# Minibinder design against a bacterial GIY-YIG domain-containing protein

Target sequence: MHYVYVIRDEEELYIGRTSNLRARIKSHNEGRNRSTKGHQWELIYYEAYKSPEDALKRENQLKKHGNAKRWLKERIMHSLQEDV

Starting binder, 94 residues: MEDAIDVIDKYLEKSDFDIVSVFIDSDDTLTVIAGDLDWRAFVKSLRKNGYSVKKLISPRLLIMENKDGIIINLLKPSGGETFTEILEDDEDFQ

Here is the predicted structure of the unmutated complex.
Amino acid sequence: MHYVYVIRDEEELYIGRTSNLRARIKSHNEGRNRSTKGHQWELIYYEAYKSPEDALKRENQLKKHGNAKRWLKERIMHSLQEDV
Amino acid sequence: MEDAIDVIDKYLEKSDFDIVSVFIDSDDTLTVIAGDLDWRAFVKSLRKNGYSVKKLISPRLLIMENKDGIIINLLKPSGGETFTEILEDDEDFQ
Repeated sequence: MHYVYVIRDEEELYIGRTSNLRARIKSHNEGRNRSTKGHQWELIYYEAYKSPEDALKRENQLKKHGNAKRWLKERIMHSLQEDV
Repeated sequence: MEDAIDVIDKYLEKSDFDIVSVFIDSDDTLTVIAGDLDWRAFVKSLRKNGYSVKKLISPRLLIMENKDGIIINLLKPSGGETFTEILEDDEDFQ
């Protein structure tokens, strides 16, 4: 199984992809990842995929031009509106 | 909260789905959104892991809570079996 995740430290976001979500978040908080070293990261969102190709595409989409914040808002709004 | 994520993750490893999204709304609340998840089986799995129905908001939005006050909001799409129908076999709904 393949995960695309968003972790946060204050106003900074990091977007990653992993096959083991829990181990990867633990690794980030233990400072074992170059990109996220020196922070206390909190998981705020993730997506689970069976397809590794779909997960890769999604990770790239979320990393573009601050899209992660906009995407999270859209995901929430879309889900609330489906009940109507 | 790690326990809630582990419960969801363990279930998803054994299930069929296209995409499942999880928002960690706060330290004690998360929301699961999916289009093609077997919601009846997922609710049953959550019950086995100490979650019970807290509130049925709509046929597509169910709130479940465990004894530690961790909340899992379940948001399913229109169509198919509703949460109302899923809960018909369970008299613990409040």

The site on the target centred on the strand from Glu42 to Tyr49, together with Met1, Tyr3, Lys50 and helical residues including Leu21, Arg22 and Arg75. In the starting design, the binder's first strand paired through its backbone with target Ile44, Tyr46 and Ala48, while its first helix lay against target Met1, Tyr3, Arg22 and Tyr46. All structures and binding effects described here were computed, and experiments would be needed to confirm them.

Each mutant carried replacements in the binder and was compared with the baseline, the best design up to that point.

Mutant 1. The replacements p.Asp9Asn/p.Asp18Ser outperformed the starting design in silico. In the binder's first helix, Asp9 had hydrogen-bonded to target Tyr3, whereas Asn9 rested against both Tyr3 and Tyr46 and hydrogen-bonded to the latter. Binder Asp18, in a loop, had sat near the like-charged target Asp54, and serine removed that pairing. A neutral amide may have suited the two rings, and reduced repulsion may have helped too. Binder Leu12 lost its packing with target Met1. This mutant became the baseline.

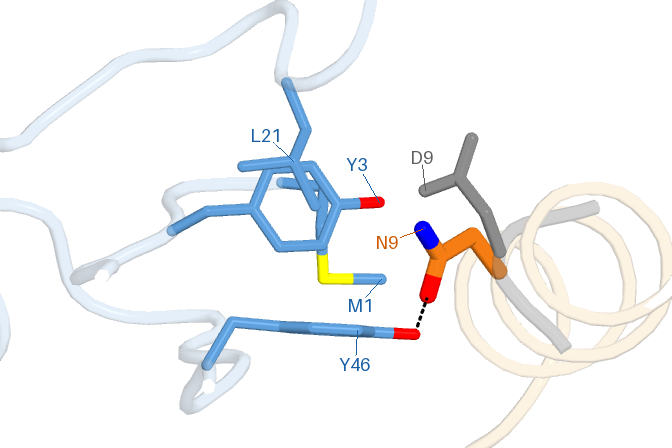
Replacement p.Asp9Asn near target Tyr3 and Tyr46, with the old side chain in gray, the new one in orange and target residues in blue. Throughout, dashed lines are the polar contacts of just the one model drawn; a bond that most other predictions lack is treated as absent in the text.

Mutant 2. Predicted affinity was higher with p.Glu2Ser/p.Ile19Lys/p.Asp25Asn. In the loop before the binder's first strand, Lys19 kept isoleucine's packing against target Glu47 and Tyr49 and added a salt bridge to Glu47, despite the nearby positive charge of target Arg58. Lysine's hydrocarbon stem and charged tip can serve both roles, which plausibly contributed. Binder Ser2 gave up glutamate's packing and salt bridge with target Arg22 but kept the backbone hydrogen bond. Binder Asn25 only grazed target Ser79, and binder Phe23 gained contact with target Trp71. All three replacements were carried into the new baseline.

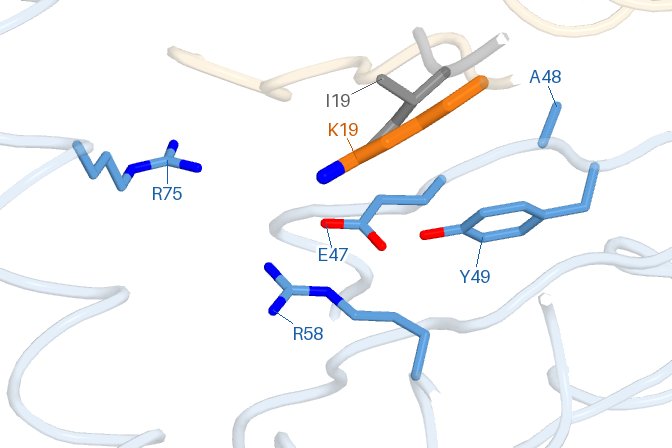
Replacement p.Ile19Lys beside target Glu47, Tyr49 and Arg58.

Mutant 3. The combination p.Asp6Met/p.Ile8Tyr/p.Glu13Ser scored far below the baseline and was dropped. All three positions lay in the binder's first helix. Asp6 had formed a salt bridge with target Arg22, Ile8 had brushed target Tyr46, and Glu13 had contacted target Met1 and Lys50. No reliable binding arrangement was predicted, so there were no new contacts to explain the loss.

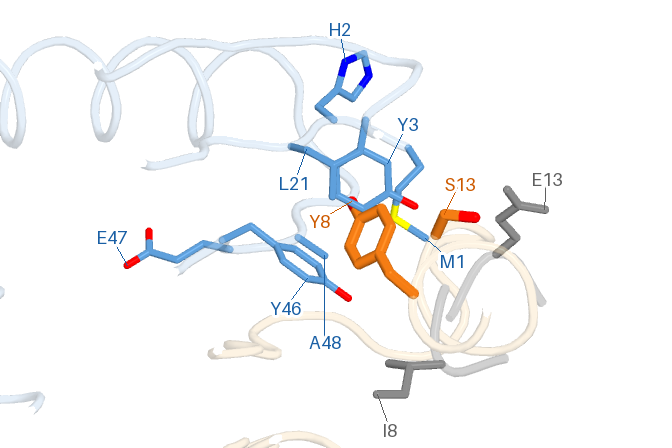
Replacements p.Glu13Ser and p.Ile8Tyr, overlaid on the baseline's pose, near target Met1, Tyr3 and Tyr46.

Mutant 4. With p.Ser18Pro/p.Ile33Ala/p.Ile57Lys, predicted affinity was about unchanged, and the baseline stayed. Binder Pro18, like serine, only skimmed target Ala48, Tyr49 and Lys50. Binder position 33 had no consistent target contact either way, and position 57 remained in marginal contact with the target's C-terminal tail. These positions seemed peripheral to the interface. The accompanying loss of contact between binder Phe23 and target Trp71 carried no evident cost.

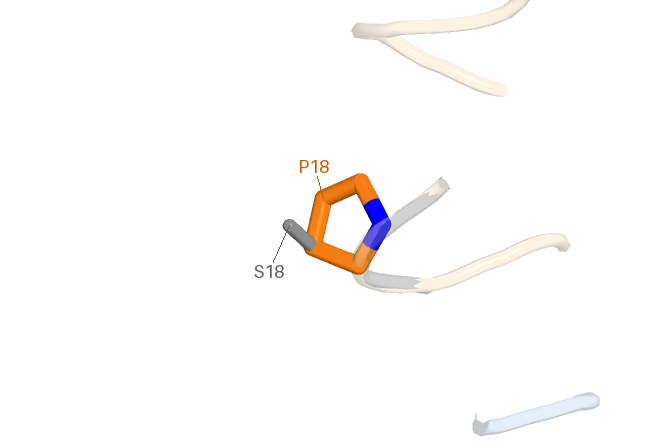
Replacement p.Ser18Pro, with no target residue close enough to be drawn.

Mutant 5. The pair p.Asp6Phe/p.Asn73Lys scored level with the baseline and was not kept. Binder Phe6 traded aspartate's salt bridge with target Arg22 for a glancing contact, and binder Ser2 also lost its hydrogen bond to that arginine. In the binder's fifth strand, Lys73 lost asparagine's faint contact with target Val84. Binder Asp27 no longer sat near the like-charged target Glu42. The bonds to Arg22 therefore appeared dispensable, unless that relief offset their loss.

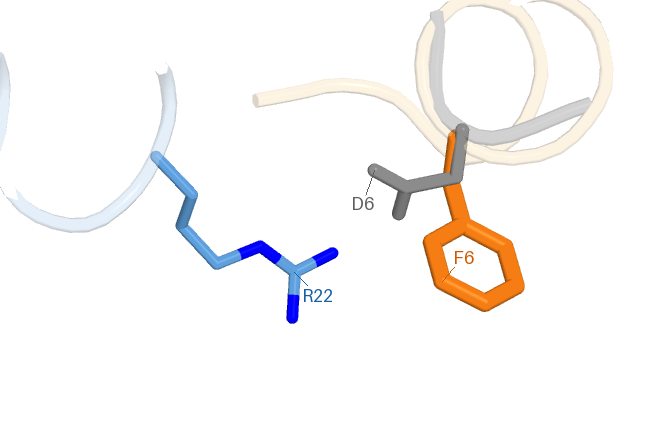
Replacement p.Asp6Phe beside target Arg22.

Mutant 6. A far poorer predicted binder came from p.Ile5Val/p.Phe17Tyr/p.Ser21Pro, which was discarded. Binder Ile5 had leaned on target Tyr46, Phe17 had nestled among target Met1, Ala48, Tyr49 and Lys50, and Ser21 had hydrogen-bonded to target Tyr45. The mutant could not be placed on the target with confidence. Proline lacks a backbone NH and fits poorly in strands, so Pro21 may have distorted the binder's pairing strand, but the other replacements could also have been responsible.

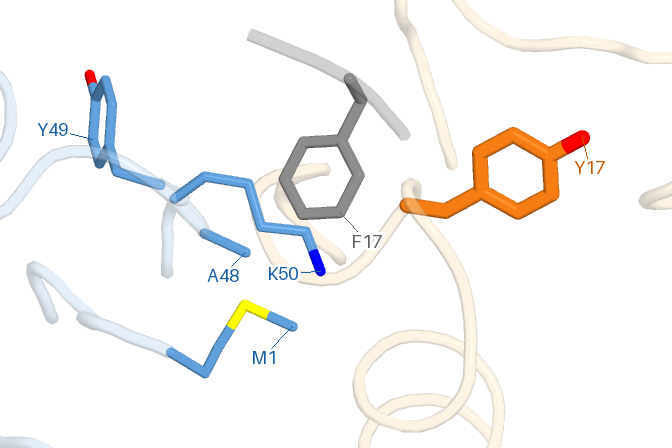
Replacement p.Phe17Tyr, overlaid on the baseline's pose, among target Met1, Ala48, Tyr49 and Lys50.

Mutant 7. In silico, p.Leu12Pro/p.Ile24Leu/p.Asp27Leu underperformed by a wide margin and was rejected. Binder Pro12 lost the backbone hydrogen bond to target Lys50, and its neighbour Glu13 came away from target Met1. In the binder's first strand, Leu24 still paired with target Ile44 but lost isoleucine's contact with Tyr45. Binder Leu27 removed the like-charge pairing with target Glu42 and made no lasting contact of its own. The binder shifted on the target, possibly because proline disturbed its first helix.

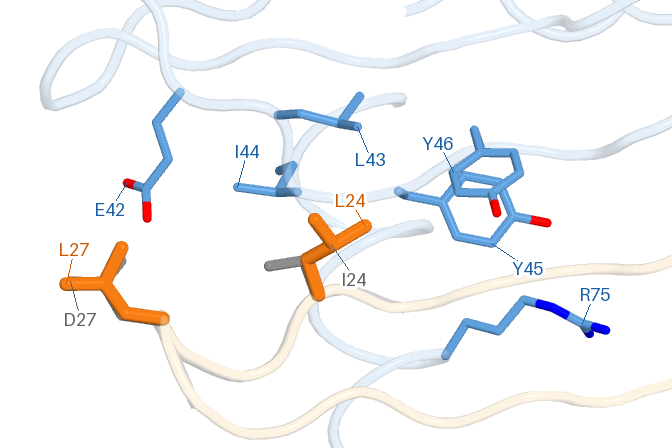
Replacements p.Ile24Leu and p.Asp27Leu along target Glu42 to Tyr46.

Mutant 8. Predicted affinity was much lower for p.Ile5Tyr/p.Leu12Phe/p.Ser21Glu, so the baseline stood. Binder Tyr5 added contact with target Leu21, and Phe12 with target Met1. Binder Glu21 kept a hydrogen bond to target Tyr45 and gained a salt bridge to Arg75, but lay near the like-charged Glu47. Meanwhile, binder Ser2, Asn9 and Glu13 lost contacts with target Arg22, Tyr3 and Met1, respectively. The larger rings may have unseated the binder's helix, and repulsion may have undercut the new salt bridge.

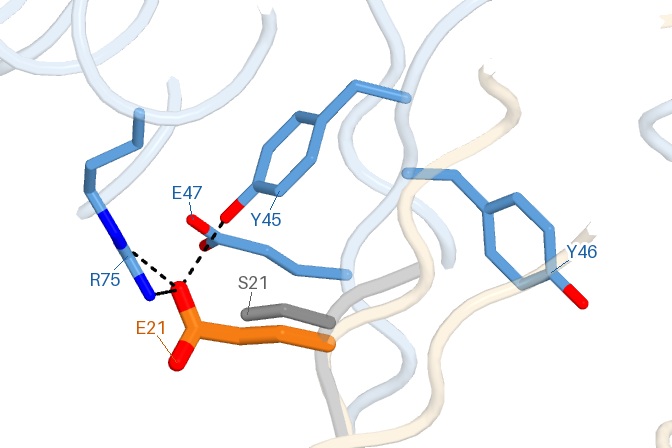
Replacement p.Ser21Glu near target Tyr45, Glu47 and Arg75.

Mutant 9. The replacements p.Val22Ala/p.Phe23Tyr made a poorer predicted binder and were set aside. Both lay in the binder's pairing strand. Ala22 retained valine's backbone bond and packing with target Tyr46, while Tyr23 stayed on target Tyr45 and Arg75 and exchanged Trp71 for Ile76. These similar contacts did not clearly explain the decline, although alanine offers less surface than valine and favors strands less.

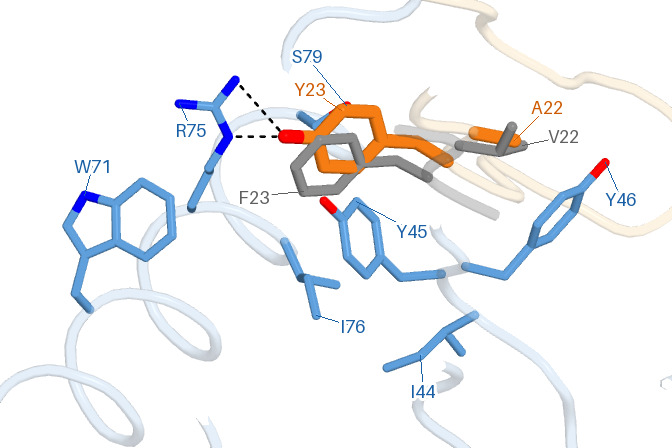
Replacements p.Phe23Tyr and p.Val22Ala near target Tyr45, Tyr46, Trp71, Arg75 and Ile76.

Mutant 10. The triple p.Glu13Gln/p.Val22Gly/p.Phe23Met scored well below the baseline and was not adopted. Binder Gln13 preserved glutamate's contacts with target Met1 and Lys50. Binder Gly22 kept the backbone bond to target Tyr46 but lost the packing, and binder Asn9 also left that ring, hydrogen-bonding to target Tyr3 instead. Binder Met23 touched target Ile76 and Ser79 in place of Tyr45, Trp71 and Arg75. Uncovering Tyr46 and loosening the strand with glycine were plausible causes.

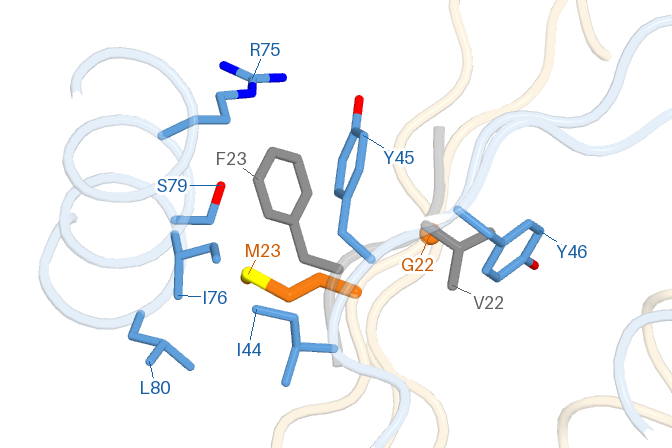
Replacements p.Phe23Met and p.Val22Gly near target Tyr45, Tyr46, Ile76 and Ser79.

Mutant 11. With p.Asn9Asp/p.Phe23Leu/p.Ile24Phe, the design underperformed in silico, leaving the baseline in place. Binder Asp9 hydrogen-bonded to target Tyr3 and Tyr46 but no longer packed against Tyr46. Binder Leu23 kept target Tyr45 while trading Trp71 and Arg75 for Ile76 and Ser79. Binder Phe24 kept its backbone pairing but lost target Tyr45. Thinner packing on these two tyrosines may have outweighed the extra hydrogen bond and a restored contact between binder Leu12 and target Met1.

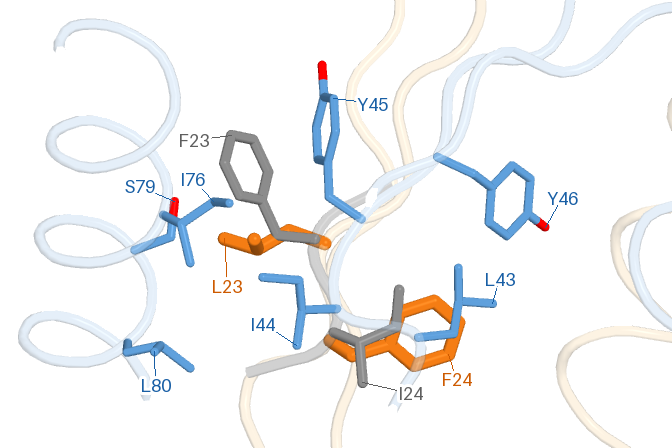
Replacements p.Ile24Phe and p.Phe23Leu near target Leu43 to Tyr46, Ile76 and Ser79.

Mutant 12. Predicted affinity fell sharply with p.Leu12Val/p.Phe17Leu, and neither replacement was retained. Binder Val12 touched target Met1 but lost the backbone hydrogen bond to Lys50. In the following loop, Phe17 had spanned target Met1, Ala48, Tyr49 and Lys50, whereas Leu17 merely brushed Lys50. Both replacements were hydrophobic, suggesting that this end of the site depended on shape as well as nonpolar character.

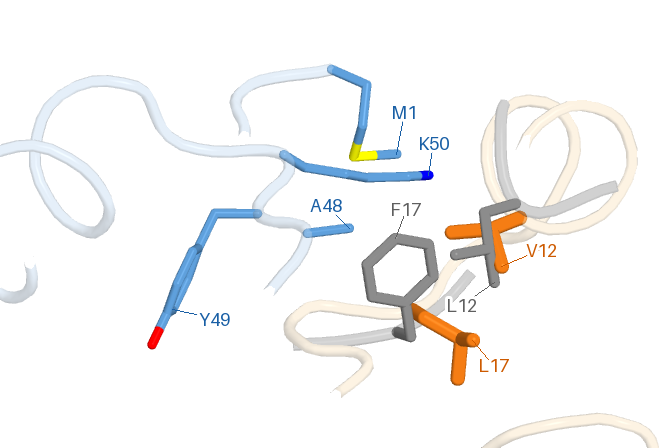
Replacements p.Phe17Leu and p.Leu12Val near target Met1, Ala48, Tyr49 and Lys50.

Mutant 13. The pair p.Met1Trp/p.Leu12Tyr was a much poorer predicted binder and went no further. At the binder's N-terminus, Trp1 lay against target Leu21, Arg22 and Leu43, as methionine had. Binder Tyr12 kept the backbone bond to target Lys50 and added contacts with Met1 and Ala48. Binder Ser2 and Phe23 lost their contacts with target Arg22 and Trp71, but such losses had been tolerated earlier. The contacts thus left the large drop unexplained.

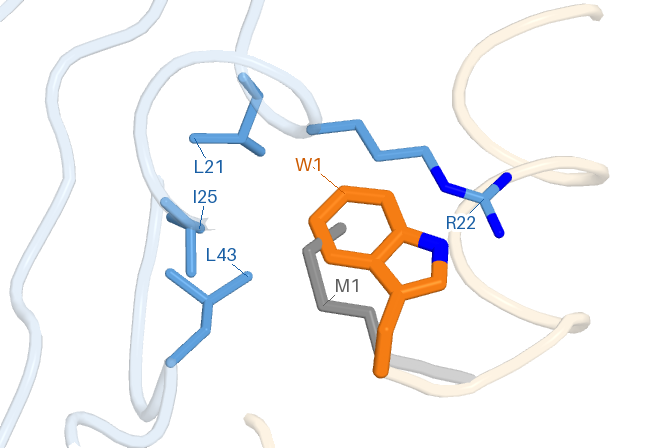
Replacement p.Met1Trp beside target Leu21, Arg22, Ile25 and Leu43.

Mutant 14. The replacements p.Glu13Asp/p.Ile24Asp underperformed heavily in silico and were discarded. The shorter binder Asp13 kept its backbone bond to target Lys50 but no longer reached Met1. Binder Asp24 still paired with and touched target Ile44, but lost isoleucine's contacts with Leu43, Tyr45 and Tyr46. Placing a carboxylate against this largely nonpolar stretch was probably costly, since it would shed water without gaining a charged partner.

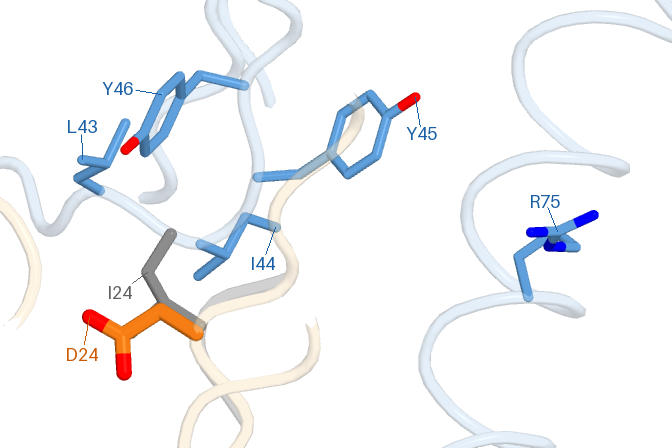
Replacement p.Ile24Asp facing target Leu43, Ile44, Tyr45 and Tyr46.

Mutant 15. In silico, p.Phe23Asn/p.Leu61Pro performed about as well as the baseline and did not displace it. Binder Asn23 held on to target Tyr45 but lost Trp71 and Arg75, while binder Asn25 gained packing against target Leu80. In the binder's fourth strand, Pro61 lost leucine's slight contact with target Glu82. An aromatic ring at binder position 23 thus appeared unnecessary, although the new contact may have compensated.

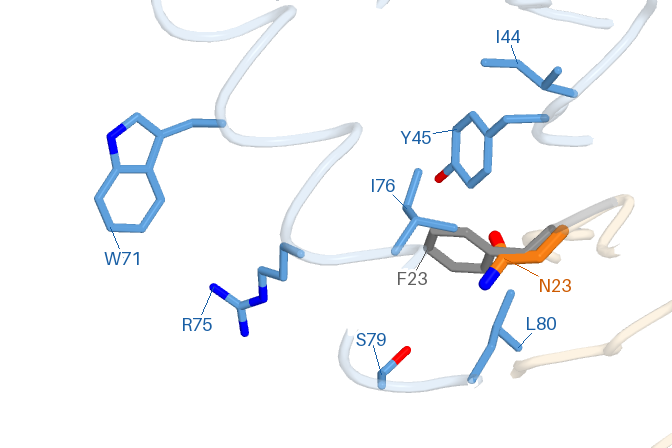
Replacement p.Phe23Asn near target Tyr45, Trp71, Arg75 and Leu80.

Mutant 16. The combination p.Lys19Trp/p.Ile24Tyr scored far below the baseline and was rejected. Binder Trp19 stayed on target Tyr49 but lost both the packing and the salt bridge with Glu47. Binder Tyr24 kept target Leu43 and Ile44 but lost Tyr45 and Tyr46, and neighbouring Phe23 came away from target Trp71 and Arg75. The larger rings seemed to fit less closely than the side chains they replaced.

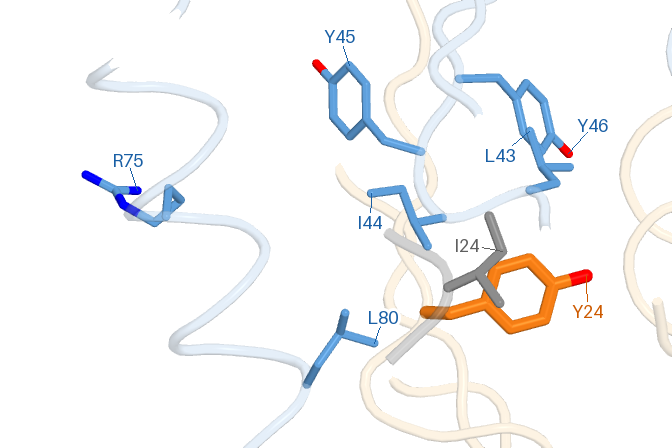
Replacement p.Ile24Tyr near target Leu43, Ile44, Tyr45 and Tyr46.

The best design overall was mutant 2, carrying p.Glu2Ser/p.Asp9Asn/p.Asp18Ser/p.Ile19Lys/p.Asp25Asn relative to the start. It was a far better predicted binder than the starting design, and its interface was modelled with confidence.

Final binder sequence: MSDAIDVINKYLEKSDFSKVSVFINSDDTLTVIAGDLDWRAFVKSLRKNGYSVKKLISPRLLIMENKDGIIINLLKPSGGETFTEILEDDEDFQ

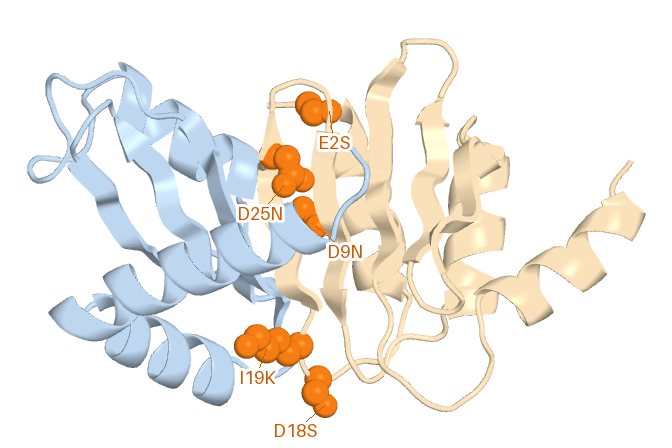
The final complex, with the target in pale blue, the binder in pale orange and the side chains that differ from the start as orange spheres.

Since every mutant combined replacements, preferences at single positions remained inferences. The predictions favored a binder strand whose residues 20, 22 and 24 paired with target Ala48, Tyr46 and Ile44. They favored branched, nonpolar Val22 and Ile24 there, with a small polar Ser21 bonded to target Tyr45. Every mutant that altered Ile24 lost that residue's contact with Tyr45 and scored lower. Around the strand, the favored binder had Ile5 and a neutral Asn9 on target Tyr46, Leu12 and Glu13 bonding through the backbone to target Lys50, and the ring of Phe17 alongside. It also had a long, positive Lys19 facing target Glu47 and an uncharged residue at position 18.

Binder positions 6, 18, 23, 33 and 57 each tolerated a substantial change in at least one mutant. The predictions argued against proline or glycine in the pairing strand, acidic side chains at binder positions 21 and 24, and proline or bulky aromatic replacements at the first helix's contact positions 5 and 12.